Researcher: A tyrosine on a loop of RuvC, the bacterial enzyme that resolves Holliday junctions, offers an aromatic ring to this 64-residue minibinder.

The target sequence is: MGYGLVRAFDGGSSPGDFELVEYGALTTPAGEPLARRLLSLYSQLNALLDRFHPAEVVVEELFFNRNTTTAIAVGQARGVALLAAANHNLPVQEYTPLQVKQALAGYGRATKDQIQQMVKVLLDLDFIPKPDDAADALALAICHLRGRRFQNLLAEQTDY

The starting binder is: MSRRARSRRRQLRKAHALLAEERPKMSDGDFRRFREQLLGMILSGPDTDDPANEERAEDTLAIR

The two are predicted to dock like this:
Amino acid sequence: MGYGLVRAFDGGSSPGDFELVEYGALTTPAGEPLARRLLSLYSQLNALLDRFHPAEVVVEELFFNRNTTTAIAVGQARGVALLAAANHNLPVQEYTPLQVKQALAGYGRATKDQIQQMVKVLLDLDFIPKPDDAADALALAICHLRGRRFQNLLAEQTDY
Amino acid sequence: MSRRARSRRRQLRKAHALLAEERPKMSDGDFRRFREQLLGMILSGPDTDDPANEERAEDTLAIR
Repeated sequence: MGYGLVRAFDGGSSPGDFELVEYGALTTPAGEPLARRLLSLYSQLNALLDRFHPAEVVVEELFFNRNTTTAIAVGQARGVALLAAANHNLPVQEYTPLQVKQALAGYGRATKDQIQQMVKVLLDLDFIPKPDDAADALALAICHLRGRRFQNLLAEQTDY
Repeated sequence: MSRRARSRRRQLRKAHALLAEERPKMSDGDFRRFREQLLGMILSGPDTDDPANEERAEDTLAIR
């Protein structure tokens, strides 16, 4: 499970207003029972939330896939993340891979490498973050921060 | 030069390098959309720092 923390200054939706805070991957020992691995993941997520006190959590929207074993494991890990956010009373937003590509690259057929290069440029880094899951999490954060300006504008127009 | 302006100049330099690298890999239409999106994001927003904004910074945790 990859994660990324991005700091945005109040009212900013521009990459110049974003700062990389932290990124990485949460891992669990492959030899442990599932329940203990999920507990470890939950503990690590709570520690991140306790350390950084984010204003919100963003997750990738679960995509239906015919690969049953991997999809179940991803869904379980994602559920633990949602539980940790709820435990801290944090709002959660979700985005699809297509929404991320459209928001960052302007077209939905952008390659994974192009998205990671965008993350490097938009956060003013000298390297592409590793592992790939961490770079993808940072892309997800940027997608949300850009969409937040649009969401605020839309709410003003549609609040009847 | 403000911190935000220095960051933007570095981002523009990196953006132009990326655009040059990606140009031969993309159709004209895809490249134009990519270029417009990338440069549009970098050039949006103010060039100057606002100390009040720095005091009100918020973090977003993304998980994938």

How do they meet?

Modeller: Every structure and binding effect here is a computer prediction, not a measurement. The binder's first two helices lie across the target's Tyr107, Met118, Val121 and Leu122, while its tail pairs as a strand with the target's sheet. Each design is compared with the template, the best binder so far.

Researcher: Take the claim that the binder improves with valine in place of Ile63. Do you agree?

Modeller: I disagree; predicted binding is about equal. This strand residue loses the target's Leu45 and Ala81 and a backbone hydrogen bond to its Glu60, but keeps Met1 and gains Val59. Isoleucine's extra reach seems dispensable.

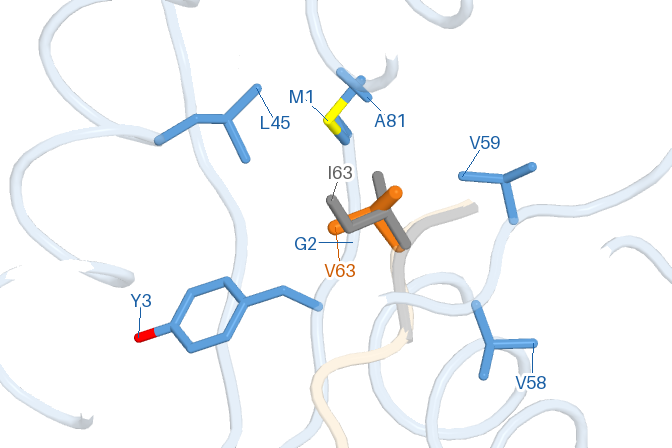
Valine in place of Ile63 near target Met1, Leu45 and Val59, with the old side chain gray, the new orange and target residues blue. The close-ups each come from a single predicted structure, whose polar contacts are dashed; the text follows the consensus of the predictions, so the two can differ.

Researcher: Assess whether glutamate in place of Leu61 damages binding.

Modeller: It does; predicted binding suffers. The strand keeps its backbone bonds here, but loses the target's Tyr3 and sets a carboxylate against its Leu5, Leu49 and Pro54. Burying charge among these greasy residues is probably costly.

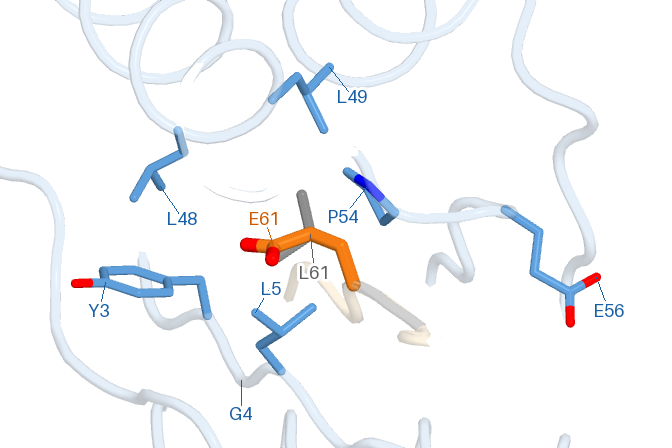
Glutamate in place of Leu61 near target Tyr3, Leu5 and Leu49.

Researcher: What is the expected outcome of isoleucine in place of Thr60, lysine in place of Leu61 and valine in place of Ile63?

Modeller: Probably diminished binding. Isoleucine trades a hydrogen bond to the target's Glu56 for contact with its Ala141, His144 and Leu145. Valine was tolerated alone, and I suspect lysine, another charge among the target's leucines, though its effect isn't isolated.

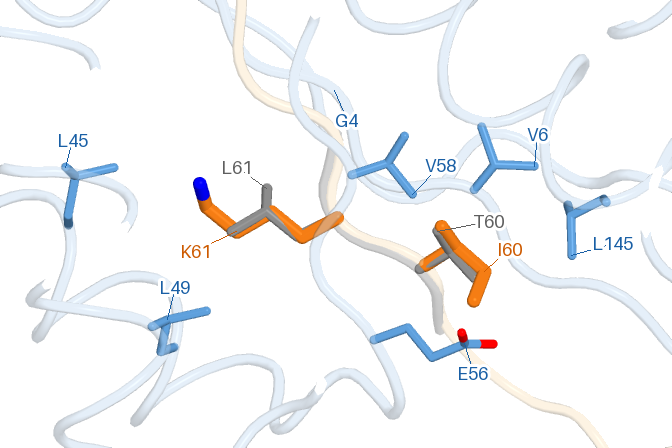
Lysine in place of Leu61 and isoleucine in place of Thr60 near target Leu49, Glu56 and Leu145.

Researcher: Does isoleucine in place of Met41 strengthen or weaken the complex?

Modeller: Neither, by prediction. On the second helix, the branched side chain gives up the target's Leu104 but still meets its Pro15, Leu122 and Arg146. Either hydrophobic residue appears adequate.

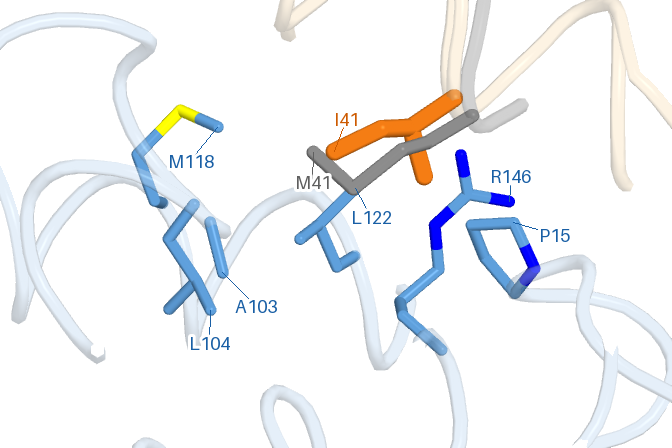
Isoleucine in place of Met41 near target Pro15, Leu104 and Leu122.

Researcher: Suppose I claim a better binder with lysine in place of Asp30, tyrosine in place of Ser44 and tryptophan in place of Ala57.

Modeller: I disagree; predicted binding is far worse. The aromatics add contacts, tyrosine with the target's Ser13 and Gly16, tryptophan with its Ala8 and Asp17. But reversing the charge at 30 removes a salt bridge to target Arg109, and both that position and the binder's Phe34 loosen from target Tyr107. Those losses may outweigh the additions.

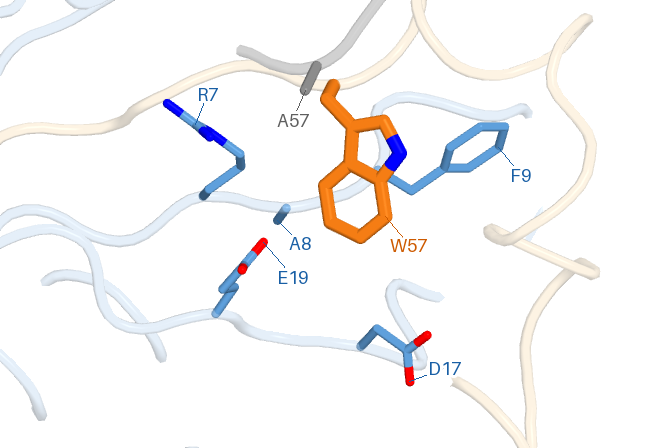
Tryptophan in place of Ala57 near target Arg7, Phe9 and Asp17.

Researcher: Does alanine in place of Asp59 damage binding?

Modeller: It doesn't; predicted binding is stable. This strand position loses its salt bridge to the target's Arg7 and its contacts with Leu5 and Pro54, keeping the backbone bond to Ala55. The side chain apparently contributes little overall.

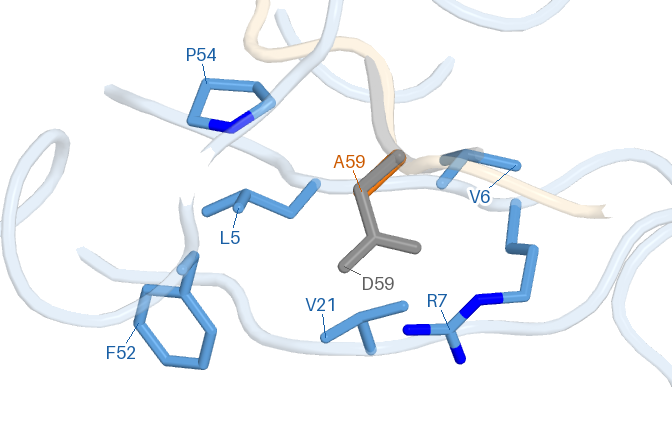
Alanine in place of Asp59 near target Leu5, Arg7 and Pro54.

Researcher: What do you expect from leucine in place of Arg3, serine in place of Asp59 and tyrosine in place of Leu61?

Modeller: Probably weaker binding. Position 3 hardly engages the target, and serine drops a salt bridge that alanine could spare. Tyrosine retains leucine's contacts and adds target Leu48, so contacts don't explain the decline. Its larger, polar-tipped ring may fit poorly, but it isn't tested alone.

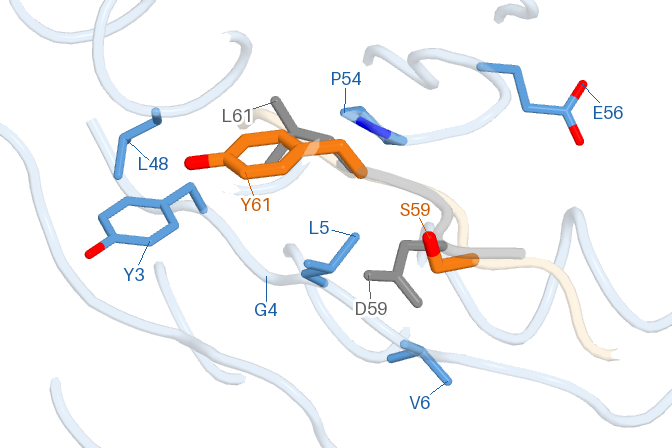
Tyrosine in place of Leu61 and serine in place of Asp59 near target Tyr3, Leu5 and Leu48.

Researcher: Is the complex stronger or weaker with glutamate in place of Arg33, valine in place of Met41 and leucine in place of Arg56?

Modeller: Much weaker, in the prediction. Valine falls short of the target's Pro15 and Leu104. Position 33 only grazes the target either way, and leucine stays beside target Asp10, adding a backbone bond. Poorer filling and lost positive charge might both matter, but the contacts don't account for so large a fall.

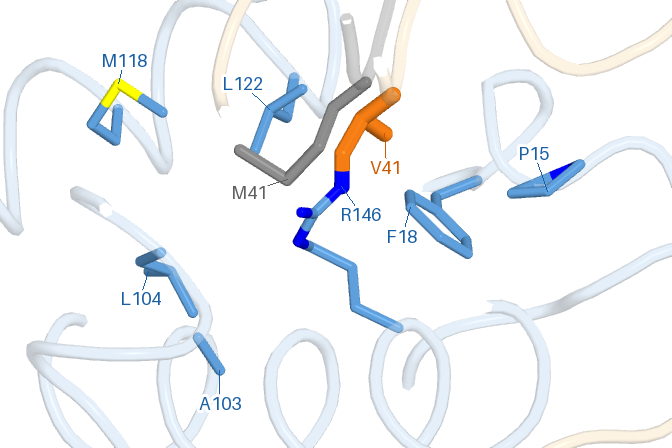
Valine in place of Met41 near target Pro15, Leu104 and Leu122.

Researcher: Would you agree that the binder improves with leucine in place of Lys14, tyrosine in place of Glu54 and histidine in place of Arg64?

Modeller: No; it's predicted to be about equal. Leucine forfeits salt bridges to the target's Asp124 and Asp126, though the binder's Arg10 picks up the latter. Tyrosine keeps target Phe9. At the tail's tip, histidine replaces salt bridges with hydrogen bonds to target Glu60 and Asp133. These replacements may cushion the losses.

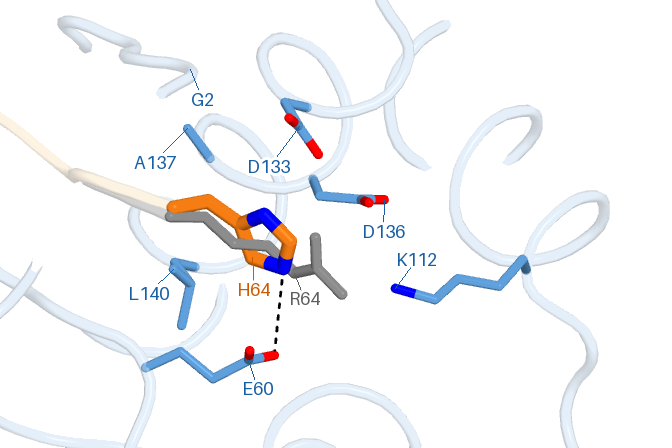
Histidine in place of Arg64 near target Glu60, Asp133 and Asp136.

Researcher: Assess whether serine in place of Ile63 harms binding.

Modeller: It doesn't; computed binding holds steady. Serine loses the target's Leu45 and Ala81 while retaining Met1 and the backbone bond to Val58. Even a small polar residue serves, suggesting this position needs little hydrophobic bulk.

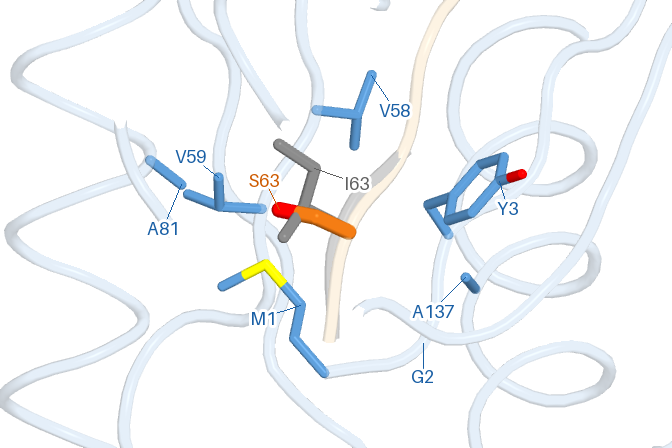
Serine in place of Ile63 near target Met1, Val58 and Ala81.

Researcher: What is the expected outcome of serine in place of Gln37?

Modeller: Probably improved binding, and this becomes the template. Glutamine hydrogen-bonds to the backbone of target Ala103; serine keeps that link and adds bonds to the Leu104 backbone and Arg146. The binder's Phe34 gains a backbone bond to target Ala105, and its Leu38 reaches target Leu122. The shorter side chain may let the second helix settle closer.

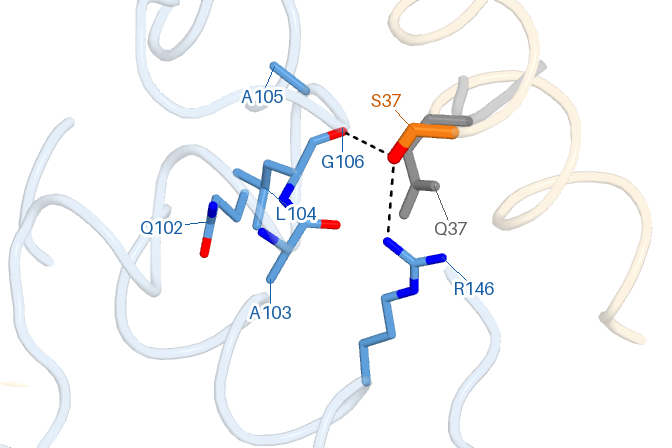
Serine in place of Gln37 near target Ala103, Leu104 and Arg146.

Researcher: Do histidine in place of Arg4, arginine in place of Glu58 and valine in place of Ile63 strengthen or weaken the complex?

Modeller: They're predicted to do neither. Histidine exchanges a salt bridge with target Asp17 for a hydrogen bond. Arginine pairs with target Asp10 but approaches the like-charged Arg148, and valine again gives up target Leu45 and Ala81. Small gains and losses may cancel.

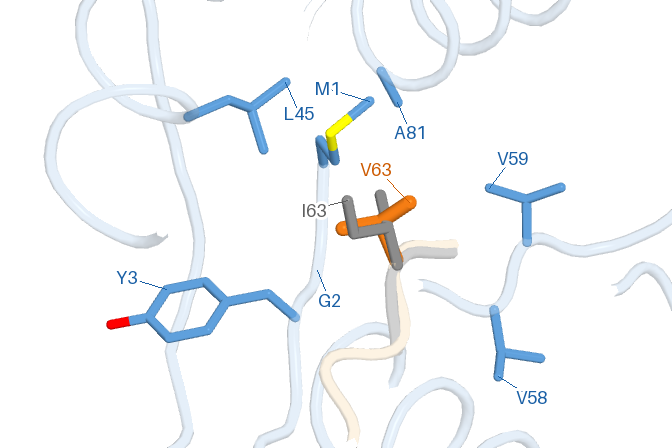
Valine in place of Ile63 near target Met1, Val59 and Ala81.

Researcher: Consider the claim that histidine in place of each of Arg4, Arg10 and Met26 makes a better binder.

Modeller: I disagree; it's predicted to bind far worse. The first helix loses the arginines' salt bridges to target Asp17 and Asp124, which mostly neutral histidines replace poorly. Loop residue 26 and the binder's Phe34 also slip from target Tyr107. Histidine at 4 was tolerated in the previous combination, so I suspect the other substitutions more.

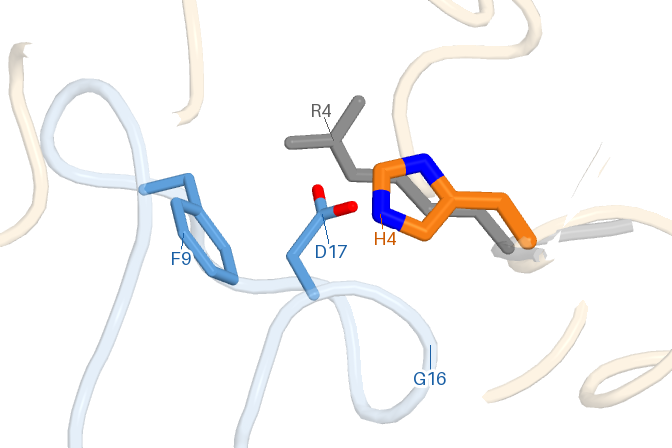
Histidine in place of Arg4 near target Gly16 and Asp17.

Researcher: Is binding damaged by tyrosine in place of Arg33, valine in place of Phe34 and alanine in place of Asp50?

Modeller: It is; predicted binding suffers badly. Valine still meets the target's Ala105, Tyr107 and Met118, but presumably fills that space less well than a ring. Tyrosine shifts position 33 from target Gly106 to Tyr107, which the binder's Met26 leaves. Position 50 has no lasting target contact. The blame can't be divided.

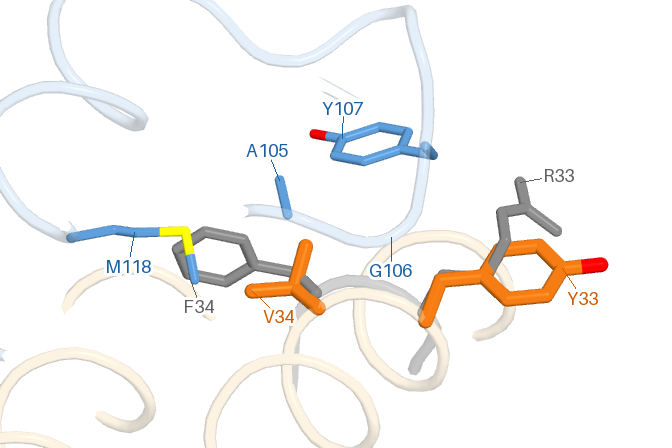
Valine in place of Phe34 and tyrosine in place of Arg33 near target Ala105, Tyr107 and Met118.

Researcher: What outcome do you expect for tyrosine in place of Ala62?

Modeller: Probably diminished binding. Alanine tucks from the strand against the target's helical Ala137, Leu140 and Ala141. Tyrosine loses Ala137 and spreads to target Gly4, Val6, Val58 and His144. It touches more, but likely crowds a space suited to a methyl group.

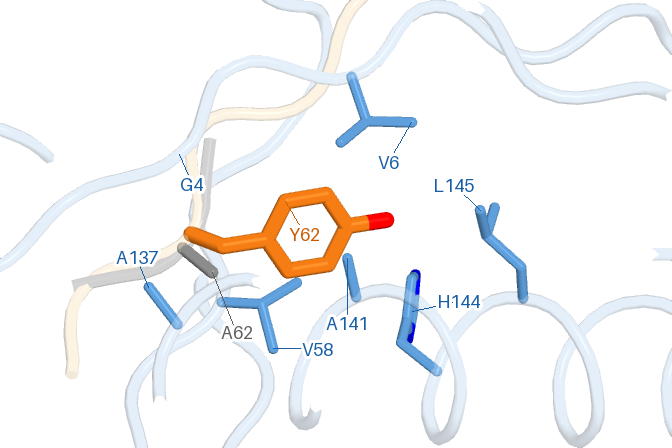
Tyrosine in place of Ala62 near target Val6, Ala137 and His144.

Researcher: Does lysine in place of Arg64 strengthen or weaken the complex?

Modeller: It's predicted to do neither. Lysine loses the salt bridge to target Glu60 but keeps those to Asp133 and Asp136, and is no longer close to the target's positive Lys112. This acidic patch seems to accept either base, much as it accepted histidine.

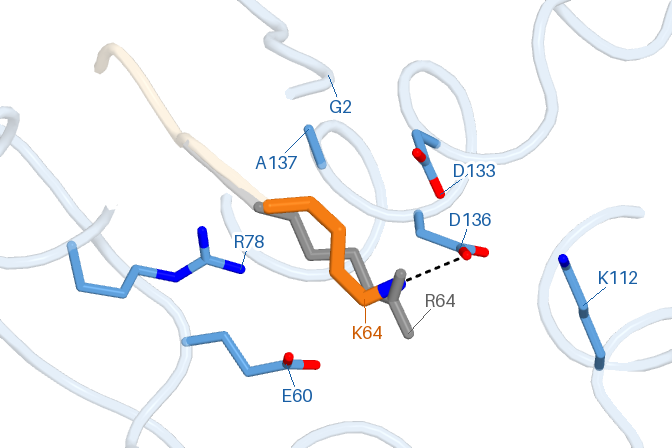
Lysine in place of Arg64 near target Glu60, Asp133 and Asp136.

Researcher: With Ser37 present, would you agree that isoleucine in place of Met41 beats the template?

Modeller: No; predicted binding is again about equal. Isoleucine holds the target's Leu122 and Arg146 and lets go of Leu104. The binder's Ser37 also loses its bond to Arg146, so that bond is unlikely to be serine's whole advantage.

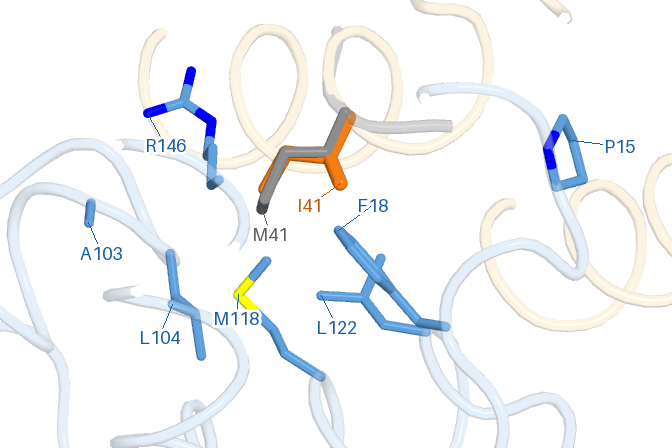
Isoleucine in place of Met41 near target Leu104, Leu122 and Arg146.

Researcher: Assess whether valine in place of Thr60 hurts binding.

Modeller: It doesn't; modelled binding is stable. Without the hydroxyl, the hydrogen bond to target Glu56 goes, but valine meets the target's Val58, His144 and Leu145 and keeps the backbone bond to Val6. Nonpolar contact plausibly compensates.

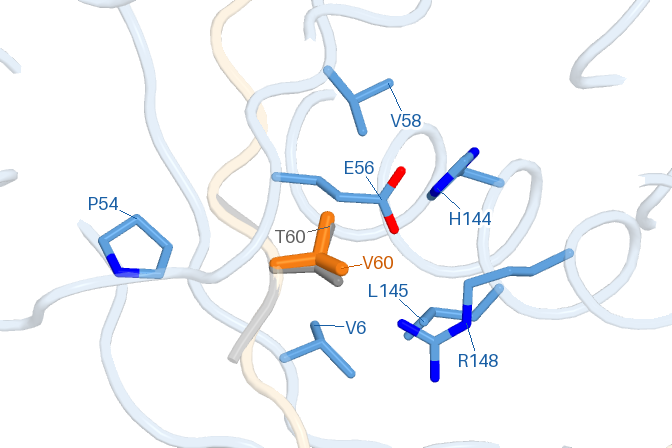
Valine in place of Thr60 near target Glu56, His144 and Leu145.

Researcher: What is expected from leucine in place of Ser7, isoleucine in place of Met41 and arginine in place of Glu58?

Modeller: Probably improved binding, making this the new template. Leucine rests against target Asp124, which serine only brushed. Isoleucine loses target Leu104 but now reaches Pro15 and Phe18 and forms a backbone bond with Gly16. Arginine pairs with target Asp10, despite nearby Arg148. Isoleucine alone changed little, as did arginine in another combination, so the gain may come from leucine or from the substitutions together.

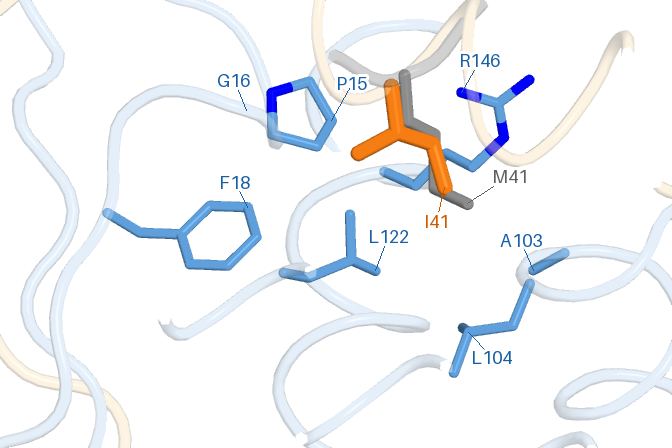
Isoleucine in place of Met41 near target Pro15, Phe18 and Leu122.

Researcher: Which design is best overall?

Modeller: That last one, which carries Leu7, Ser37, Ile41 and Arg58. It is predicted to bind far better than the start, with a confidently modelled interface.

Its sequence is: MSRRARLRRRQLRKAHALLAEERPKMSDGDFRRFRESLLGIILSGPDTDDPANEERARDTLAIR

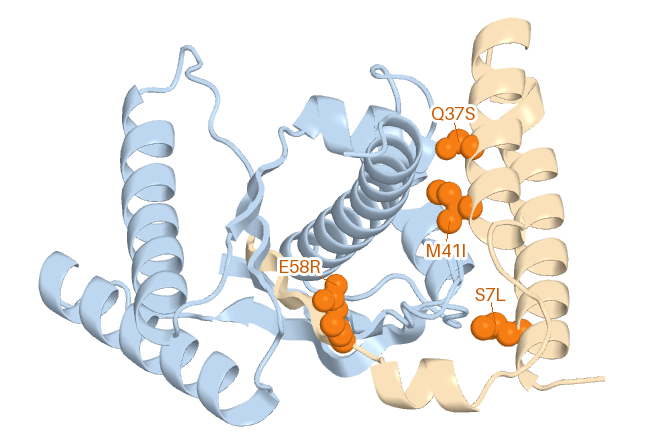
The final complex, with the target pale blue, the binder pale orange and side chains that differ from the start as orange spheres.

Researcher: What does this target want from a binder?

Modeller: The predictions favor a strand paired with the target's sheet, with leucine at binder position 61 and a small residue such as alanine at 62. Positions 59, 60, 63 and 64 are more forgiving.

On the second helix, they favor serine at 37 against the target's backbone, and methionine or isoleucine at 41 beside target Leu122. Evidence from combined substitutions supports keeping the binder's Met26, Asp30 and Phe34 around target Tyr107, and its Arg10 facing target Asp124. Leucine at 7 and arginine at 58 belong to the best combination, without individual proof.

Avoid charge at 61, bulk at 62 and changes that loosen the hold on Tyr107, and be wary of shrinking 34 or 41 to valine. Fit appears to matter more than simply touching more of the target.